Designing a minibinder against RelE

The target is the bacterial addiction module toxin RelE: MPPSQLKPTPLPTARKQLRYVGSAQKDLLKFPSEVREEVAHALRVAQRGRKPLSAKPLTGDPAFKGASTLEIVEDHDTNTYRVIITVKYPEVVYVIDAFQKKSTSGISTPQKDIRRIKARLKTAAAEYAKEFKASGAK

The starting minibinder is: MSEKEKEQRKIIKEAIKIIQEYEKRIGRKLSSLEMFDMVLDILLNNDIDFDSKLIRLEIKMYKKLNR

All structures and outcomes here come from computed predictions, not from measurements of binding.

1. What does I18L/F36E/R56A do to the starting binder, our first baseline? The model rates it less likely to bind. Originally I18 rests against target L6 and P8, F36 against target H41 and R44, and R56 forms a salt bridge with target E38. The variant has no reliable pose. Losing the ring or the positive charge could matter, but the mutations cannot be judged separately.

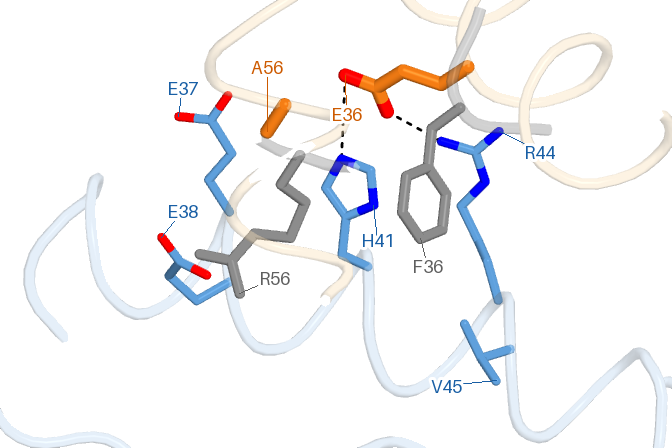
F36E and R56A near target E38, H41 and R44, with old side chains gray, new ones orange and target residues blue. Only one of the repeated predictions is pictured each time, with dashes for its possible hydrogen bonds; the text follows the consensus of the predictions, so the two can differ.

2. How does I11V, in the binder's first helix, compare? Predicted binding is about the same. Valine keeps isoleucine's contact with target L6 and also meets target P3, so a smaller branched side chain seems adequate. The baseline stays.

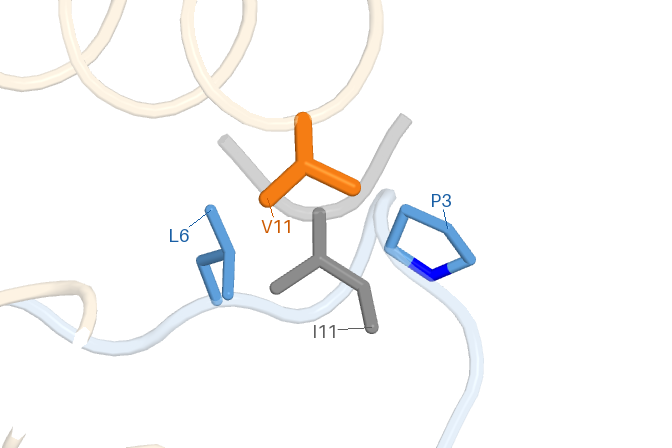
I11V beside target P3 and L6.

3. What happens with F36L alone, in the second helix? By the model, the variant is about as likely to bind, and it is not kept. Leucine remains hydrophobic, but without a dependable pose we cannot tell whether it replaces the ring against target H41 and R44.

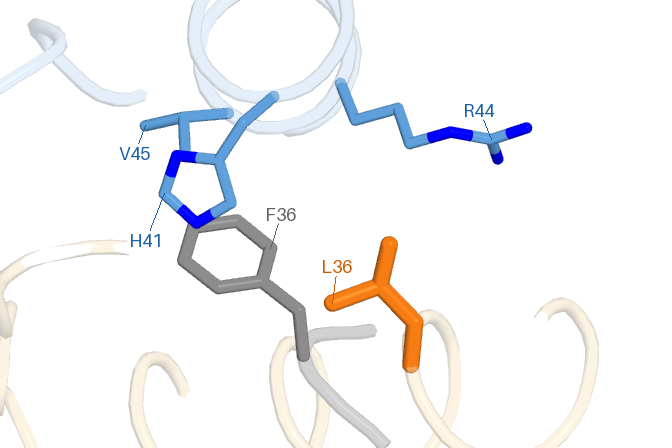
F36L near target H41, R44 and V45.

4. What about I18A, in the first helix? The prediction hardly moves, and the baseline holds. Alanine still touches target P8 but no longer reaches target L6. Binder I11 also leaves L6, and binder N46 loses its hydrogen bond to the target K7 backbone. Binder M38 and I42 now meet P8, which may compensate.

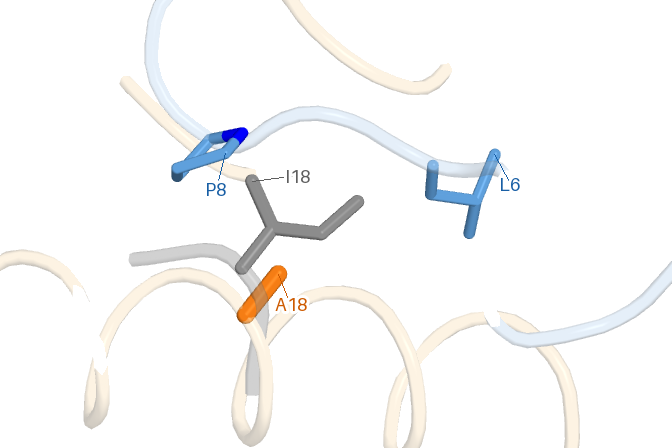
I18A with target L6 and P8.

5. How does E14Q/L33D/S52E fare? It is no more or less likely to bind, by the model, and is set aside. In the baseline, E14 lies against target P3 and L6, L33 lies against target R44, and S52 has no consistent partner. The variant's pose is too uncertain to show what each mutation does.

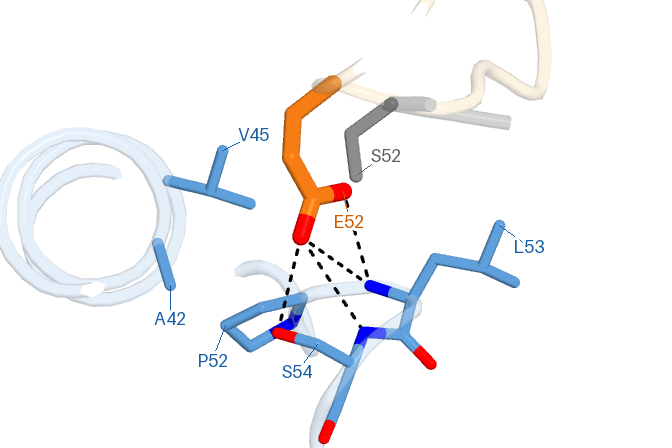
S52E near target V45, P52 and L53.

6. What does N46Q do at the end of the second helix? Predicted binding stays roughly level, so N46 remains. The longer amide keeps touching target L6 but gives up the hydrogen bond to the target K7 backbone. Binder D37 and D41 also lose packing against target R48 and T13, respectively. These contacts seem dispensable in this design.

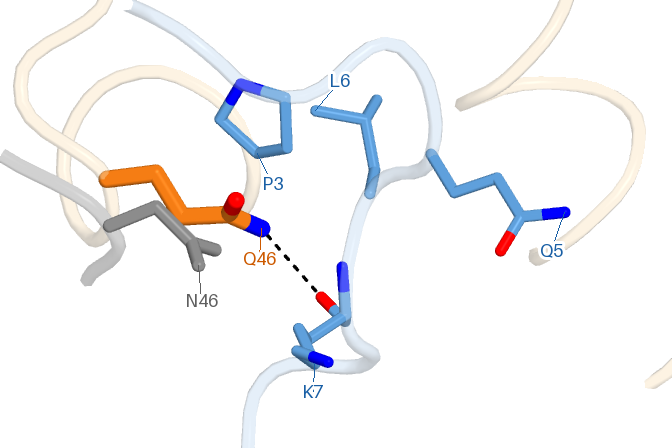
N46Q beside target L6 and K7.

7. What does S52E do by itself, in the third helix? The model finds this design far more likely to bind, and it becomes the baseline. Where serine had no lasting contact, glutamate lies against target V45, P52 and L53 and hydrogen-bonds to the L53 backbone. Its greater reach probably brings an acceptor to an exposed backbone NH. In hindsight, one or both of its companions in step 5 may have cancelled the benefit.

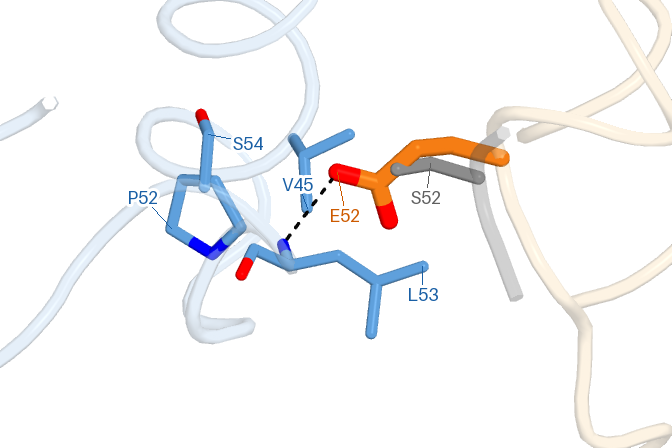
S52E with target V45, P52 and L53.

8. How does N45S, in the second helix, turn out? Binding becomes less likely, by the model, and N45 stays. Asparagine grazes target P10, L11 and T13, while serine grazes target K7 and T9. The longer amide may suit this loop better, though such faint contacts are thin evidence.

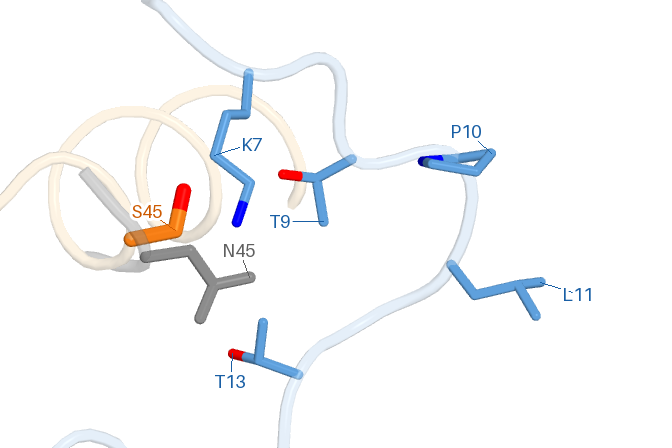
N45S near the target loop from K7 to T13.

9. What comes of I42L/F50Y/K53Y? The model considers the variant more likely to bind, and all three mutations join the baseline. Binder position 42 shifts from target L6 to P8. Y50 only brushes target V45 and R50, where F50 packed against R50, and binder position 53 remains marginal to target L53. Binder L33 gains target A40 and binder N45 gains target T9, while binder L40 leaves target R44 and binder E52 leaves target P52. No single mutation can take the credit.

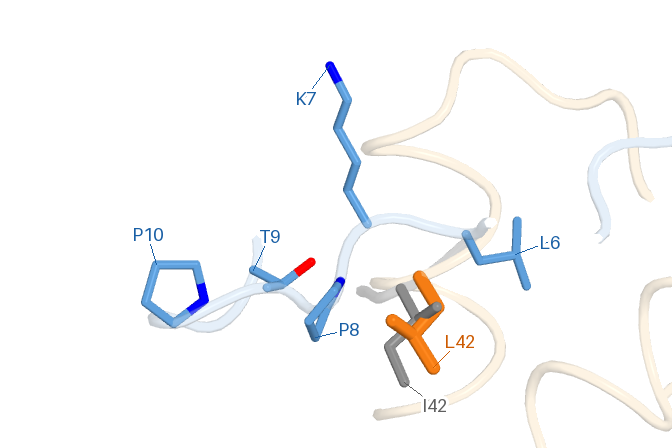
I42L beside target L6, P8 and P10.

10. What is the effect of L40D, midway along the second helix? The design is far less likely to bind, by the model, and L40 is retained. Leucine sits against target V45 and R48, whereas the variant has no trustworthy pose. Despite the nearby arginine, this spot probably needs a nonpolar surface, since burying a carboxylate is costly.

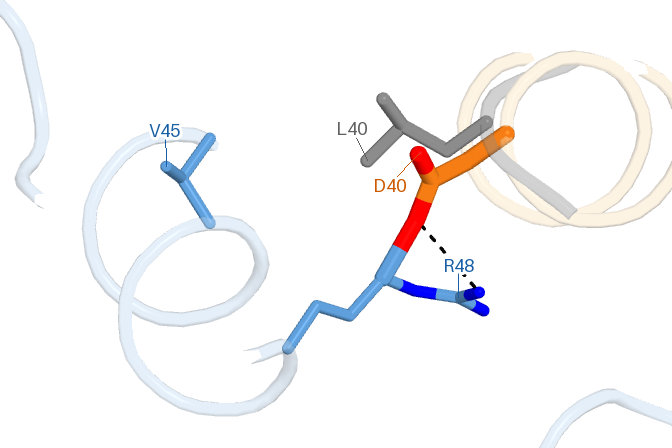
L40D near target V45 and R48.

11. Does I12V, in the first helix, change the prediction? Hardly: binding is about as likely, and the baseline stands. Neither side chain makes steady contact with the target. Binder L40 loses its contact with target V45, at no evident cost.

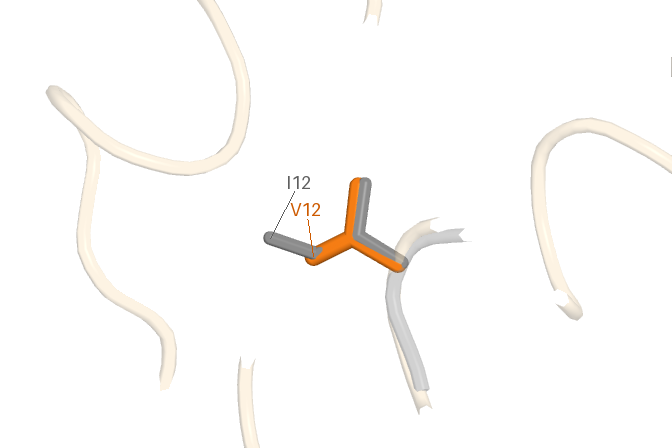
I12V, with no target residue close enough to draw.

12. How does F36M/I48F/Y50S perform? Its predicted chance of binding falls sharply, and it is dropped. Baseline F36 covers target H41, R44 and V45, while in the binder's loop I48 meets target P3 and Y50 skims target V45 and R50. No convincing pose emerges for the variant. Removing both rings may cost packing, but the added bulk at 48 could also be responsible.

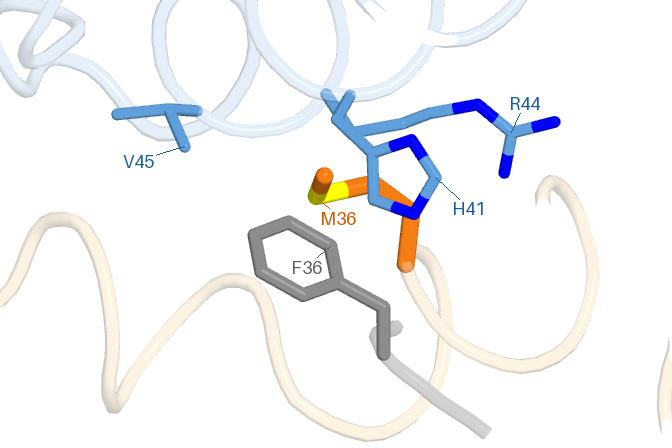
F36M near target H41, R44 and V45, with the variant laid onto the earlier design's pose.

13. What follows from N46E? The model makes binding much less likely, so N46 stays. Asparagine touches target L6 and hydrogen-bonds to the target K7 backbone; the glutamate variant cannot be placed with confidence. The similarly sized glutamine was tolerated in step 6, albeit on an earlier baseline, so the charge is a likelier problem than the length.

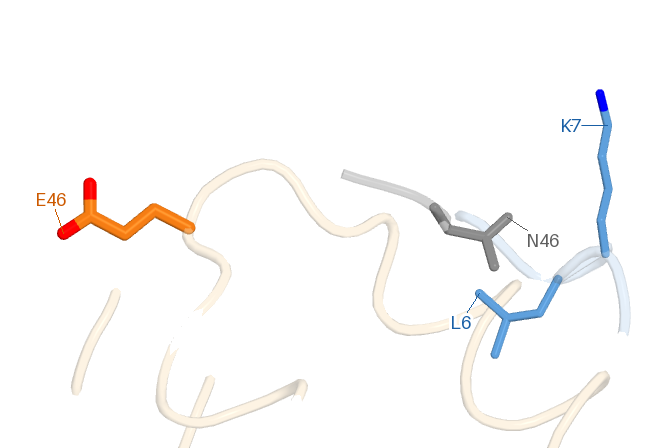
N46E near target L6 and K7, with the variant laid onto the earlier design's pose.

14. How does E14D, in the first helix, compare? The modelled likelihood of binding is essentially unchanged, and E14 is kept. Glutamate lightly touches target P3, S4 and L6. The shorter aspartate settles against P3, while binder I11 loses L6, apparently an even trade.

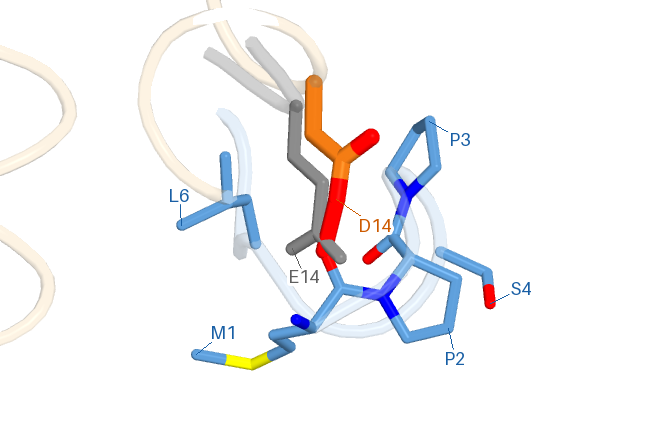
E14D with target P3, S4 and L6.

15. What does Y50H do in the binder's loop? It leaves the design less likely to bind, by the model, and is not adopted. Both rings only skim target V45 and R50. Binder E52 regains target P52 and binder L33 loses target A40, but these shifts offer no clear explanation.

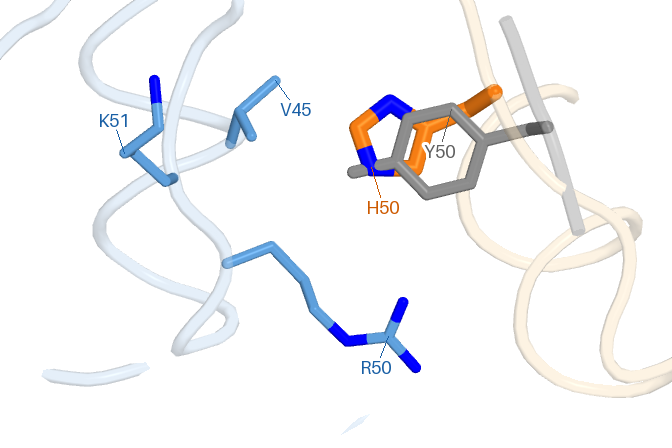
Y50H near target V45, R50 and K51.

16. What happens with L33R/D41V/L44I, all in the second helix? Predicted binding is far less likely, and the baseline is unchanged. L33 normally contacts target A40, H41 and R44, and L44 grazes target R48 and R50. D41 hydrogen-bonds to the side chain and backbone of target T13 and forms a salt bridge with target R48. Valine can make none of those bonds, and arginine at 33 may repel target R44. With no reliable pose and no single-mutation variants, the cause remains open.

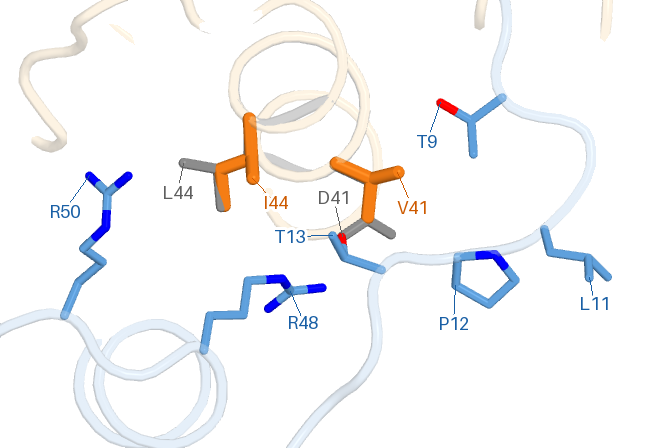
D41V and L44I near target T13, R48 and R50, with the variant laid onto the earlier design's pose.

17. How does L40V/I48L/R56S fare? The model judges it much less likely to bind, and it is discarded. V40 keeps target R48 but misses target V45, and L48 trades packing on target P3 for a faint touch on target L6. S56 hydrogen-bonds to target H41, but the salt bridge to target E38 is gone. New links from binder S32, L44 and D49 to target E37, T13 and R50, respectively, evidently do not compensate. Any of the mutations could contribute.

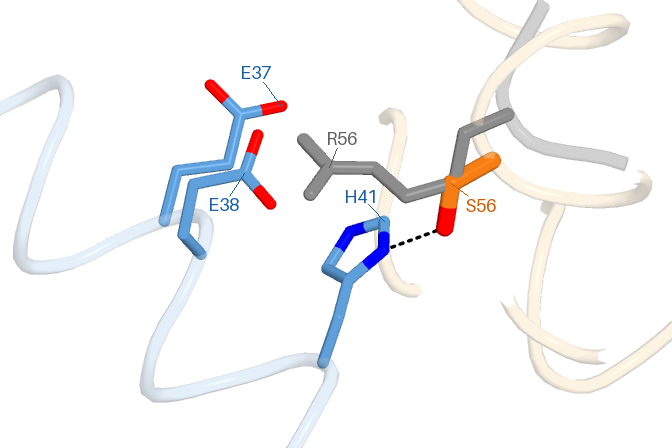
R56S near target E37, E38 and H41.

18. What does Q8N do, early in the first helix? The design is more likely to bind, by the model, and becomes the baseline. Neither amide has a steady target contact, but binder E14 gains a hydrogen bond to target S4. The effect may be indirect, perhaps a small shift of the helix.

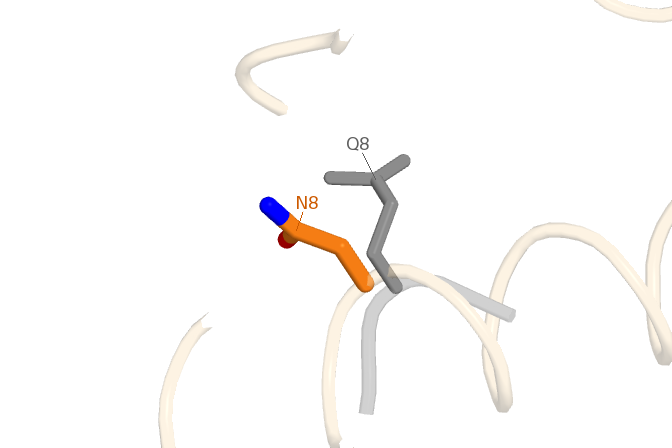
Q8N, with no target residue near enough to be shown.

19. What is the result of E14W? The predicted likelihood of binding drops, so E14 remains. Tryptophan lies against target P3 and gives up the hydrogen bond to target S4. Binder E52 picks up target P52, but binder D41 loses its bond to the target T13 backbone. The bulky ring may displace polar contacts worth more than its packing.

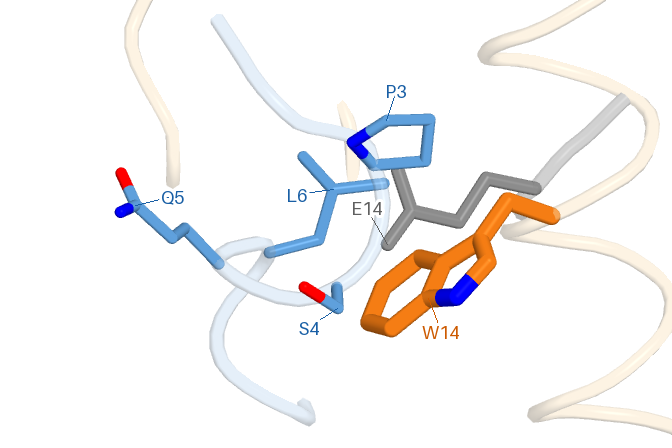
E14W beside target P3, S4 and L6.

The best design comes from step 18 and carries Q8N/I42L/F50Y/S52E/K53Y. Its predicted interface is confident, and by the model it is far more likely to bind than the start.

Its sequence is: MSEKEKENRKIIKEAIKIIQEYEKRIGRKLSSLEMFDMVLDLLLNNDIDYDEYLIRLEIKMYKKLNR

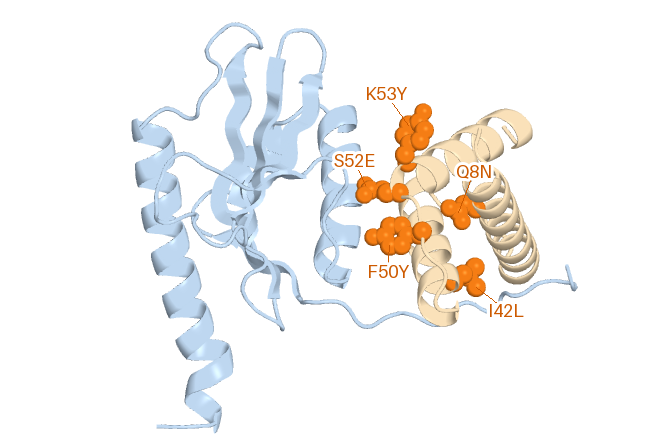
The final complex, with the target pale blue, the binder pale orange and side chains that differ from the start as orange spheres.

The predictions favor a binder whose second helix combines acidic and hydrophobic side chains. Binder D37 and D41 pair with target R15 and R48, with D37 also reaching target R44 and D41 bonding to target T13, though neither was tested alone. Binder L33, F36 and L40 cover the target helix from A40 to R48, with the clearest evidence for keeping position 40 nonpolar.

In the third helix, the model strongly favors glutamate at 52, reaching the target L53 backbone, and every baseline keeps R56 opposite target E38. Along the target's N-terminal loop it favors neutral amides at binder 45 and 46 and an acid at 14, while 11 and 18 tolerated smaller hydrophobic residues. It also prefers asparagine at 8, which has no steady target contact.

The predictions argue against acids at binder 40 or 46, serine at 45, histidine at 50 and tryptophan at 14. A positively charged target surface does not favor a negative charge at every position facing it.